Mutations in a nanobody designed against Wallemia mellicola Sen15

The nanobody was modelled over a surface of two helical segments, adjoining strands and loops, where acidic and other polar side chains lay among a few aliphatic ones. This surface belonged to the tRNA-splicing endonuclease subunit Sen15 domain-containing protein of Wallemia mellicola. All structures and binding effects were computed, and experiments might show something different.

Target sequence: MESTYKFKHIQPYLSKYPKLSLSLFQTYHDLSLSQKWYSIDFIELEELKYVILVGKKTMKHNDTVIIPTNIYDNLSLDLLNNIISSTDYSRDVHYISIVGQDSSCVYYRIQAGLMKPDDLRVL

Starting nanobody sequence: QVQLVESGGGLVQAGGSLRLSCAASGFTSSILVSGWYRQAPGKEREFVAAIIVGNGNTYYADSVKGRFTISRDNAKNTVYLQMNSLKPEDTAVYYCAVRLPRPGGLSGLQLYWGQGTQVTVSS

Computed backbone of the complex, before any changes:
């Protein structure tokens, strides 16, 4: 219920950042409707012209940061480092969502030694 | 309690310069991002400039690039905005903002805001 209420809050970001809109929407849809996360919020990083998601899979989980990106986008290492630097990278809670042509989401955990595939549906 | 105190605003002729300062205090953690926003009467608050403290990278709104320079004195937790070649459309209340690390993630993240300083650019 909380997740569906947030649909109105995503719409301004989809309009403001059209290149991000597919990845942002599909990631939100997957976390909210498919995985049914307890809470999902948006954080606008105006300095970077980017929007990320933060949420809790259950009430007891710590916040998890998800950086939505699209298989066609160039998520540079510089942009990723700036997002992490501007949001206090937390050990074990940052993921990248890669949205493919079929609107599927694959999540990779950001940690020392490169990103690894992860299945957030198990978390 | 976080306190942000802006100074340096005032009345200036078009083409002139002003330097804004913002001193930050009342926190135990490092600042992640320092920035400036502005709000003209009847308009929404808009992003002006930011500096990511950890790497020194700077970002500017398109309307101020080449005219404004953000900088920071890390020892004093003070951020500056040097405003050159001022135009009447730069007239606004300028707000300092900081992003701090928060325990438990980024849920409900908001920048901490100062009270604002008026900048008026006359023709």
């Amino acid at each position: 219920m909380e997740s569906t209420y947030k649909f109105k809050h995503i719409q301004p970001y989809l309009s403001k950042y059209p290149k991000l809109s597919l990845s942002l929407f599909q990631t939100y849809h997957d976390l909210s409707l498919s995985q049914k996360w307890y809470s999902i919020d948006f954080i606008e990083l105006e300095e970077l012209k980017y929007v990320i998601l933060v949420g809790k899979k259950t009430m007891k989980h710590n916040d998890t940061v998800i950086i939505p990106t699209n298989i066609y986008d160039n998520l540079s290492l510089d942009l990723l480092n700036n997002i992490i630097s501007s949001t206090d990278y937390s050990r074990d809670v940052h993921y990248i969502s890669i949205v493919g042509q079929d609107s599927s989401c694959v999540y990779y955990r950001i940690q020392a030694g490169l990103m690894k595939p992860d299945d957030l549906r198990v978390l | 309690q976080v306190q942000l105190v802006e100074s340096g605003g005032g009345l200036v002729q078009a083409g002139g310069s002003l330097r804004l300062s913002c001193a930050a205090s009342g926190f135990t953690s490092s600042i992640l991002v320092s920035g400036w926003y502005r709000q003209a009467p009847g308009k929404e608050r808009e992003f002006v400039a930011a500096i990511i403290v950890g790497n020194g990278n700077t970002y500017y709104a398109d309307s101020v690039k080449g005219r404004f320079t953000i900088s920071r004195d890390n020892a004093k937790n003070t951020v500056y905005l040097q405003m050159n070649s001022l135009k009447p459309e730069d007239t606004a209340v300028y707000y300092c903002a900081v992003r701090l690390p928060r325990p438990g993630g980024l849920s409900g993240l908001q920048l901490y805001w100062g009270q604002g300083t008026q900048v008026t650019v006359s023709s």

Each candidate was made from the running best, initially the starting design, and compared with it. Mutations were always in the binder, whose three binding loops are called CDR1, CDR2 and CDR3.

(1) Arg99→Asp + Ser107→Ala altered CDR3, where Arg99 formed a salt bridge with target Glu47 and a hydrogen bond to the backbone of target Ser86, while Ser107 grazed target Asp41. The pair was predicted to be severely damaging, and the binder could not be placed reliably. Repulsion between aspartate and Glu47 was a plausible cause, although the mutations were not separated.

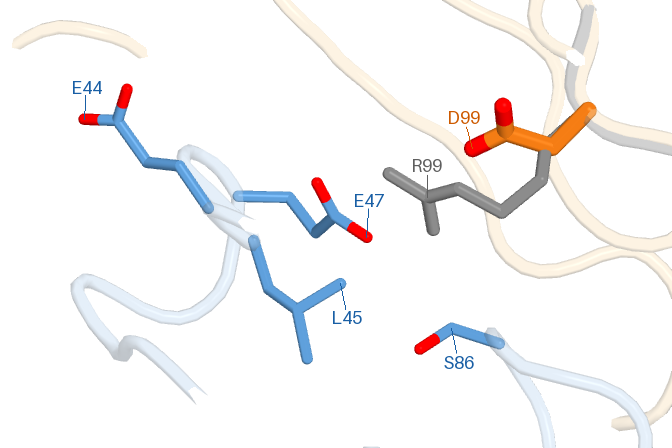
Arg99→Asp overlaid on the earlier pose, with the old side chain gray, the new one orange and target residues, including Glu47 and Ser86, blue. Only one of the repeated predictions is pictured each time, with dashes for its possible hydrogen bonds; some don't hold up in repeat predictions, and the text doesn't count them.

(2) Leu32→Gly removed a CDR1 side chain that rested against target Ser86, Thr87 and Asp88. Predicted affinity decreased sharply. No dependable binding mode remained, probably because glycine gave up this packing and loosened the loop.

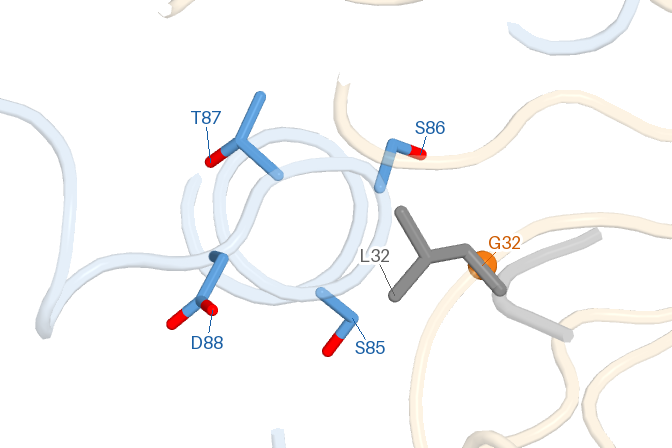
Leu32→Gly beside target Ser86, Thr87 and Asp88.

(3) Leu106→Ile reshaped a CDR3 side chain lying against target Val54. The mutation was predicted to be tolerated, without gain, and was not kept. Isoleucine only brushed target Asp63, suggesting that the Val54 contact had contributed little.

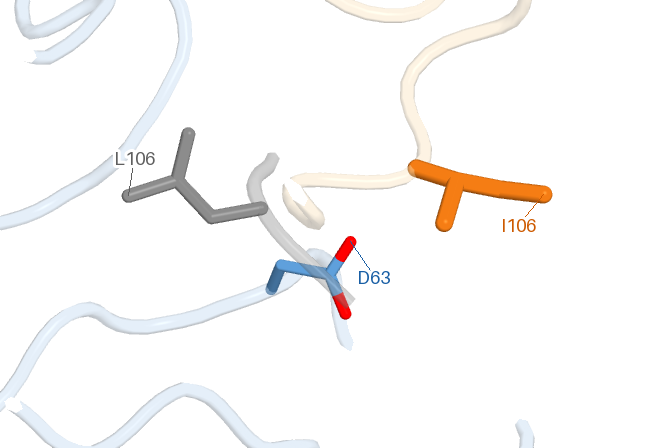
Leu106→Ile near target Asp63, with the old binder overlaid on the new pose.

(4) Leu106→Ser put a small polar residue in place of the same leucine on target Val54. Predicted affinity was essentially unchanged, and the running best stood. Serine made only glancing contact with target Asp41 and Asp63, so hydrophobic bulk appeared dispensable here.

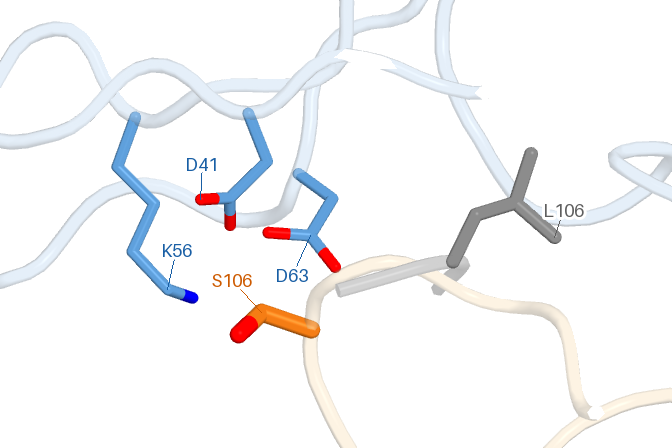
Leu106→Ser in the new pose, near target Asp41, Lys56 and Asp63.

(5) Gly105→Ser added a side chain to a CDR3 residue that scarcely reached target Asp63. It was predicted to be neutral and was not retained. The serine backbone formed a hydrogen bond to target Lys56, while binder Leu32 lost its packing against target Asp88, and the two effects may have cancelled.

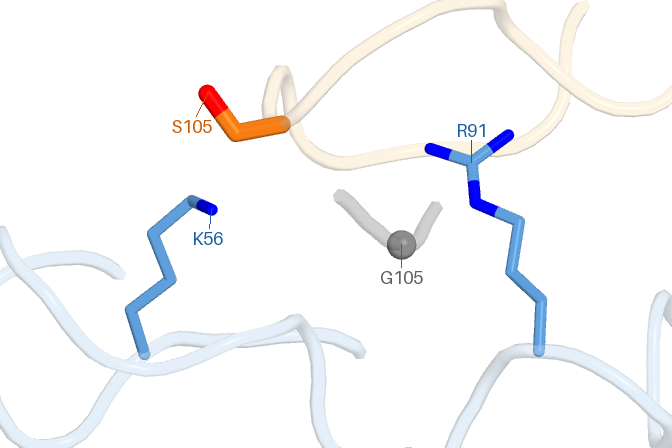
Gly105→Ser in the new pose, near target Lys56 and Arg91.

(6) Arg99→Tyr replaced the arginine that bonded to target Glu47 and the Ser86 backbone. This was predicted to destabilize the complex greatly, and no credible arrangement emerged. As a single mutation, it showed that position 99 mattered in its own right, presumably because a neutral ring could not supply the salt bridge.

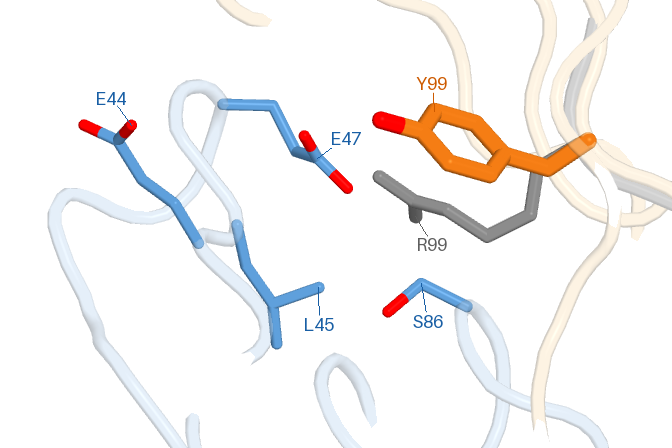
Arg99→Tyr overlaid on the earlier pose, near target Glu44, Glu47 and Ser86.

(7) Asn57→Gly + Arg99→Leu changed a CDR2 residue hydrogen-bonded to target Asn82, together with the partner of target Glu47. The combination was expected to reduce affinity markedly, and the binder's position became uncertain. Loss of the arginine may have sufficed, leaving the contribution of Asn57 unresolved.

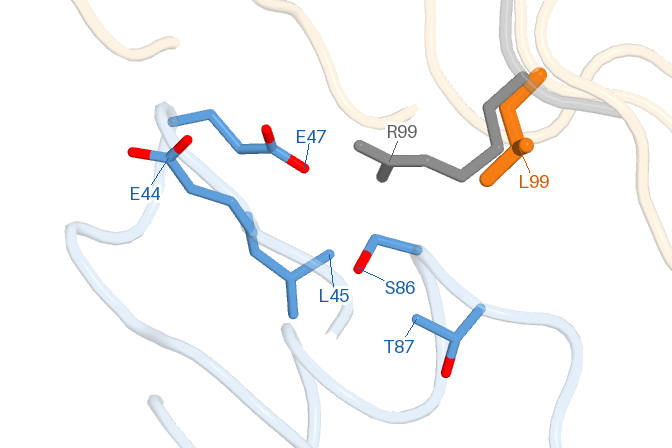
Arg99→Leu overlaid on the earlier pose, near target Glu47, Ser86 and Thr87.

(8) Arg99→Lys + Leu106→Phe kept a positive charge opposite target Glu47 and enlarged the residue touching target Val54. Predicted affinity decreased steeply, with no trustworthy model of the complex. Lysine may have lacked the reach and hydrogen-bonding geometry of arginine, or phenylalanine may have been too bulky.

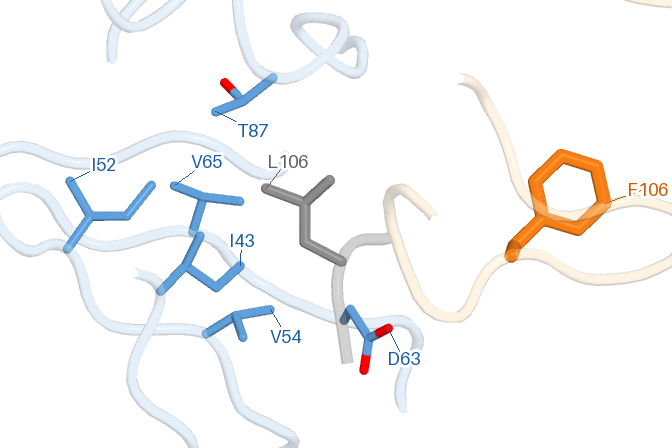
Leu106→Phe overlaid on the earlier pose, near target Ile43, Val54 and Val65.

(9) Tyr59→Asn + Leu106→Val shortened two side chains. In CDR2, Tyr59 lay against target Glu47 and Leu48 and hydrogen-bonded to target Asn82, while Leu106 in CDR3 met target Val54. The pair was predicted to be advantageous, and this candidate became the running best. Asn59 only skimmed Glu47 and Leu48, and Val106 lightly touched target Asp63 and Tyr89. These sparser contacts did not explain the gain, which could not be assigned to either mutation alone.

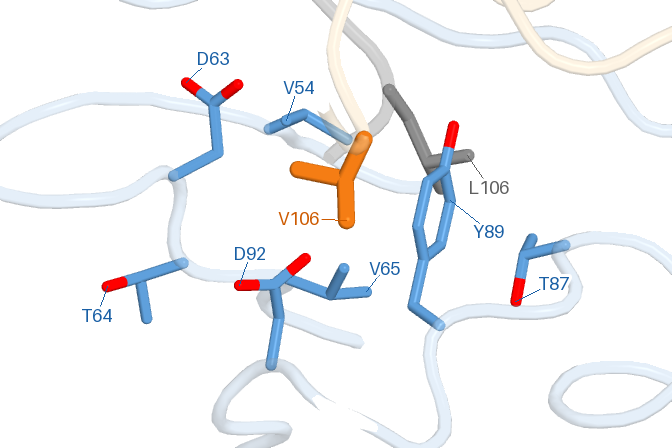
Leu106→Val among target Val54, Asp63 and Tyr89.

(10) Ala50→His + Ser107→Arg was made in this new background, where Ala50 of CDR2 sat against target Glu47 and the Ser107 backbone hydrogen-bonded to target Asp63. The mutations were predicted to be strongly damaging. Yet Arg107 formed salt bridges with target Asp41 and Asp63, packed against target Val54, and hydrogen-bonded to its backbone and to target Ser39. His50 still met Glu47, but the binder's framework residue Phe47 lost contact with target Glu46 and Glu47. The larger histidine may have pushed the framework away, though neither mutation was tested alone.

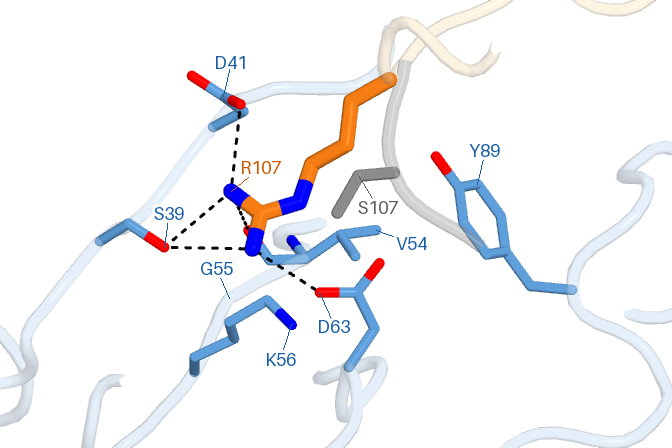
Ser107→Arg among target Ser39, Asp41, Val54 and Asp63.

(11) Leu32→His introduced a polar ring where leucine covered target Ser86, Thr87 and Asp88. The change was expected to reduce affinity substantially. Histidine kept contact with Ser86 and Asp88 and gained a hydrogen bond to the Asp88 backbone, but no longer packed against Thr87. The new bond apparently did not compensate for the loss of leucine's nonpolar fit.

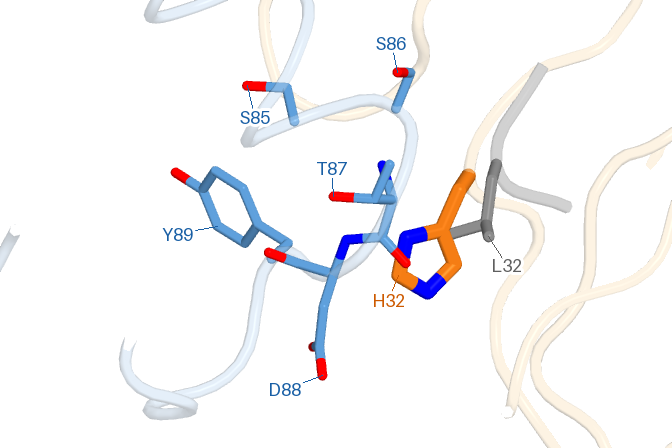
Leu32→His beside target Ser86, Thr87 and Asp88.

(12) Gly105→Asp placed a negative charge where glycine lightly touched target Asp63 and Arg91. It was predicted to destabilize the complex severely, leaving no reliable binding mode. Since serine had been tolerated in the starting design, repulsion from nearby acidic residues seemed a likely cause, although the altered loop might also have come to depend on glycine.

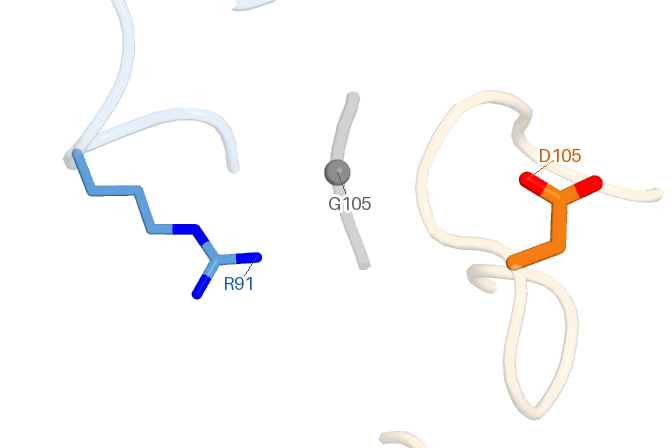
Gly105→Asp overlaid on the earlier pose, near target Arg91.

(13) Val33→Gly + Gly104→Ser changed a CDR1 valine nestled against target Glu47 and Ser86, and a CDR3 glycine that grazed target Arg91. A large decrease in affinity was predicted, and the binder could not be positioned with confidence. Lost valine packing, a constrained CDR3 backbone, or both could have been responsible.

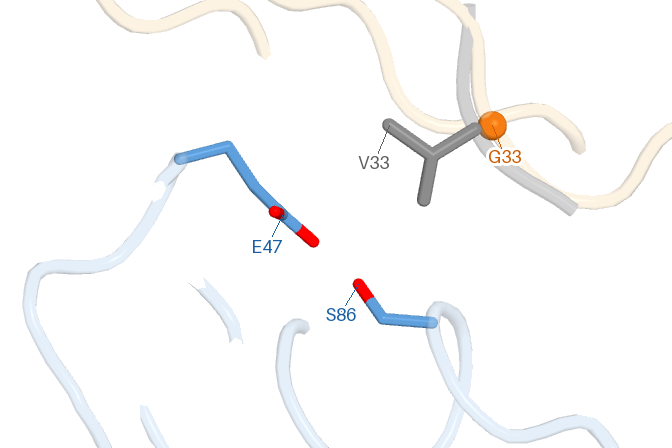
Val33→Gly overlaid on the earlier pose, near target Glu47 and Ser86.

(14) Arg99→Ser shortened the arginine, which in the running best still paired with target Glu47 but now hydrogen-bonded to the backbone of target Glu44. The mutation was predicted to be highly damaging, and no well-defined complex resulted. Serine, short and uncharged, presumably could replace neither interaction.

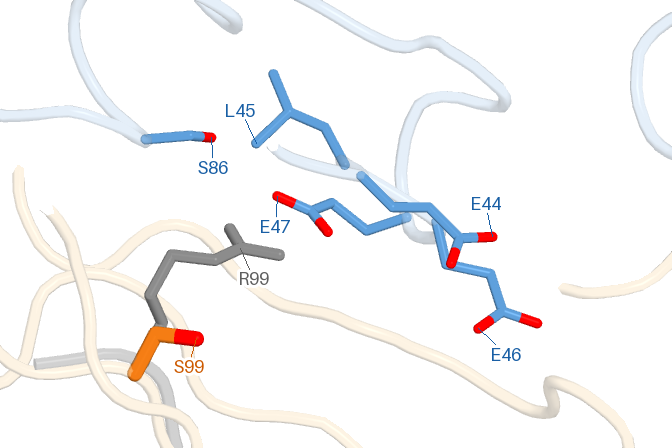
Arg99→Ser overlaid on the earlier pose, near target Glu44 and Glu47.

(15) Arg99→Pro + Gly105→Ser replaced the same link to target Glu44 and Glu47, along with the glycine bordering target Asp63 and Arg91. Predicted affinity decreased greatly, and the binding geometry was unresolved. Proline was the likelier cause, since it removed the charge and restricted the backbone, whereas Ser105 alone had been tolerated in the earlier background.

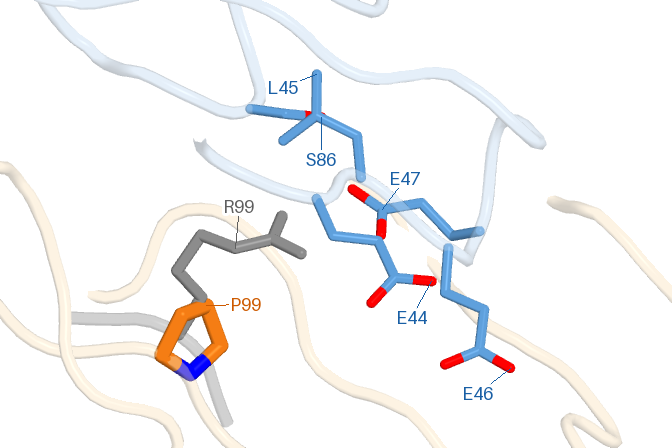
Arg99→Pro overlaid on the earlier pose, near target Glu44 and Glu47.

(16) Leu109→Tyr exchanged a CDR3 leucine that leaned on target Thr87 and Tyr89. The mutation was expected to enhance affinity, and the candidate became the running best. Tyrosine packed against target Ile43, Val54, Thr87 and Asp88, and hydrogen-bonded to the Asp88 backbone and to target Asp92. A ring tipped with a hydroxyl probably suited this nonpolar patch with its polar rim. The gain came despite the loss of binder Leu32's packing against Asp88 and of the bond from the binder's Ser107 backbone to target Asp63.

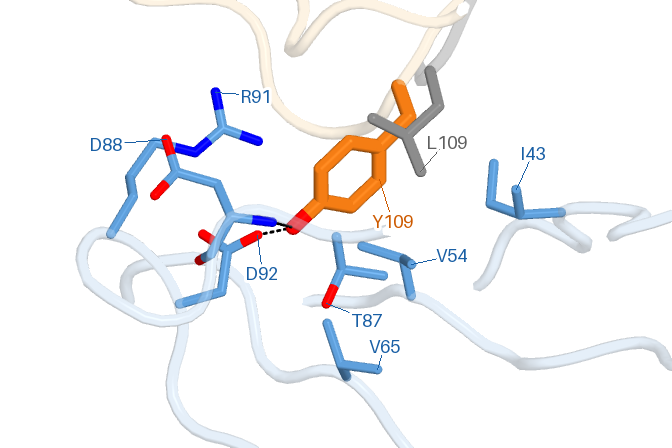
Leu109→Tyr among target Ile43, Val54, Thr87, Asp88 and Asp92.

The best design overall carried Tyr59→Asn + Leu106→Val + Leu109→Tyr. Its predicted affinity was far higher than that of the starting nanobody, although its interface was modelled with only moderate confidence.

Final nanobody sequence: QVQLVESGGGLVQAGGSLRLSCAASGFTSSILVSGWYRQAPGKEREFVAAIIVGNGNTNYADSVKGRFTISRDNAKNTVYLQMNSLKPEDTAVYYCAVRLPRPGGVSGYQLYWGQGTQVTVSS

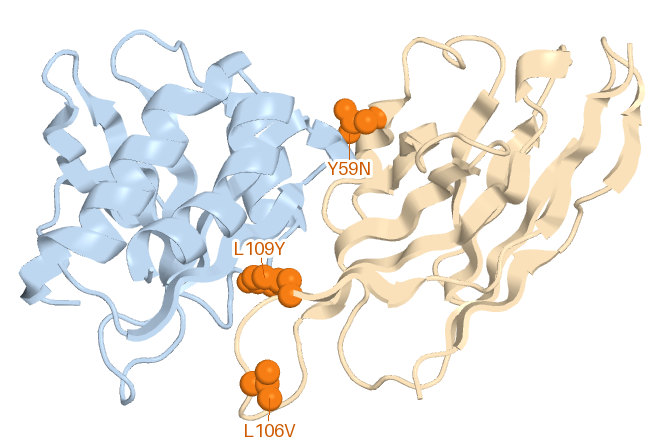
The whole final complex, with the target pale blue, the binder pale orange and the side chains that differ from the start as orange spheres.

Against this target, the predictions favored arginine at binder position 99, paired with target Glu47; every candidate lacking it fared far worse. They also favored leucine at position 32 against target Ser86 and Thr87, and tyrosine at 109, spanning the target's Ile43 and Val54 patch and its acidic loop. Asparagine at 59 and valine at 106 were favored as a pair, although position 106 also accepted isoleucine or serine. With less certainty, since the evidence came from double mutations, they supported a small residue at 50 and valine at 33. Binder Phe47 lay against target Glu46 and Glu47, and binder Ile52, Asn55 and Asn57 gathered around target Asn82, but none of these was tested alone. The predictions argued against glycine or histidine at 32, aspartate at 105, and gaining salt bridges at the expense of existing framework packing.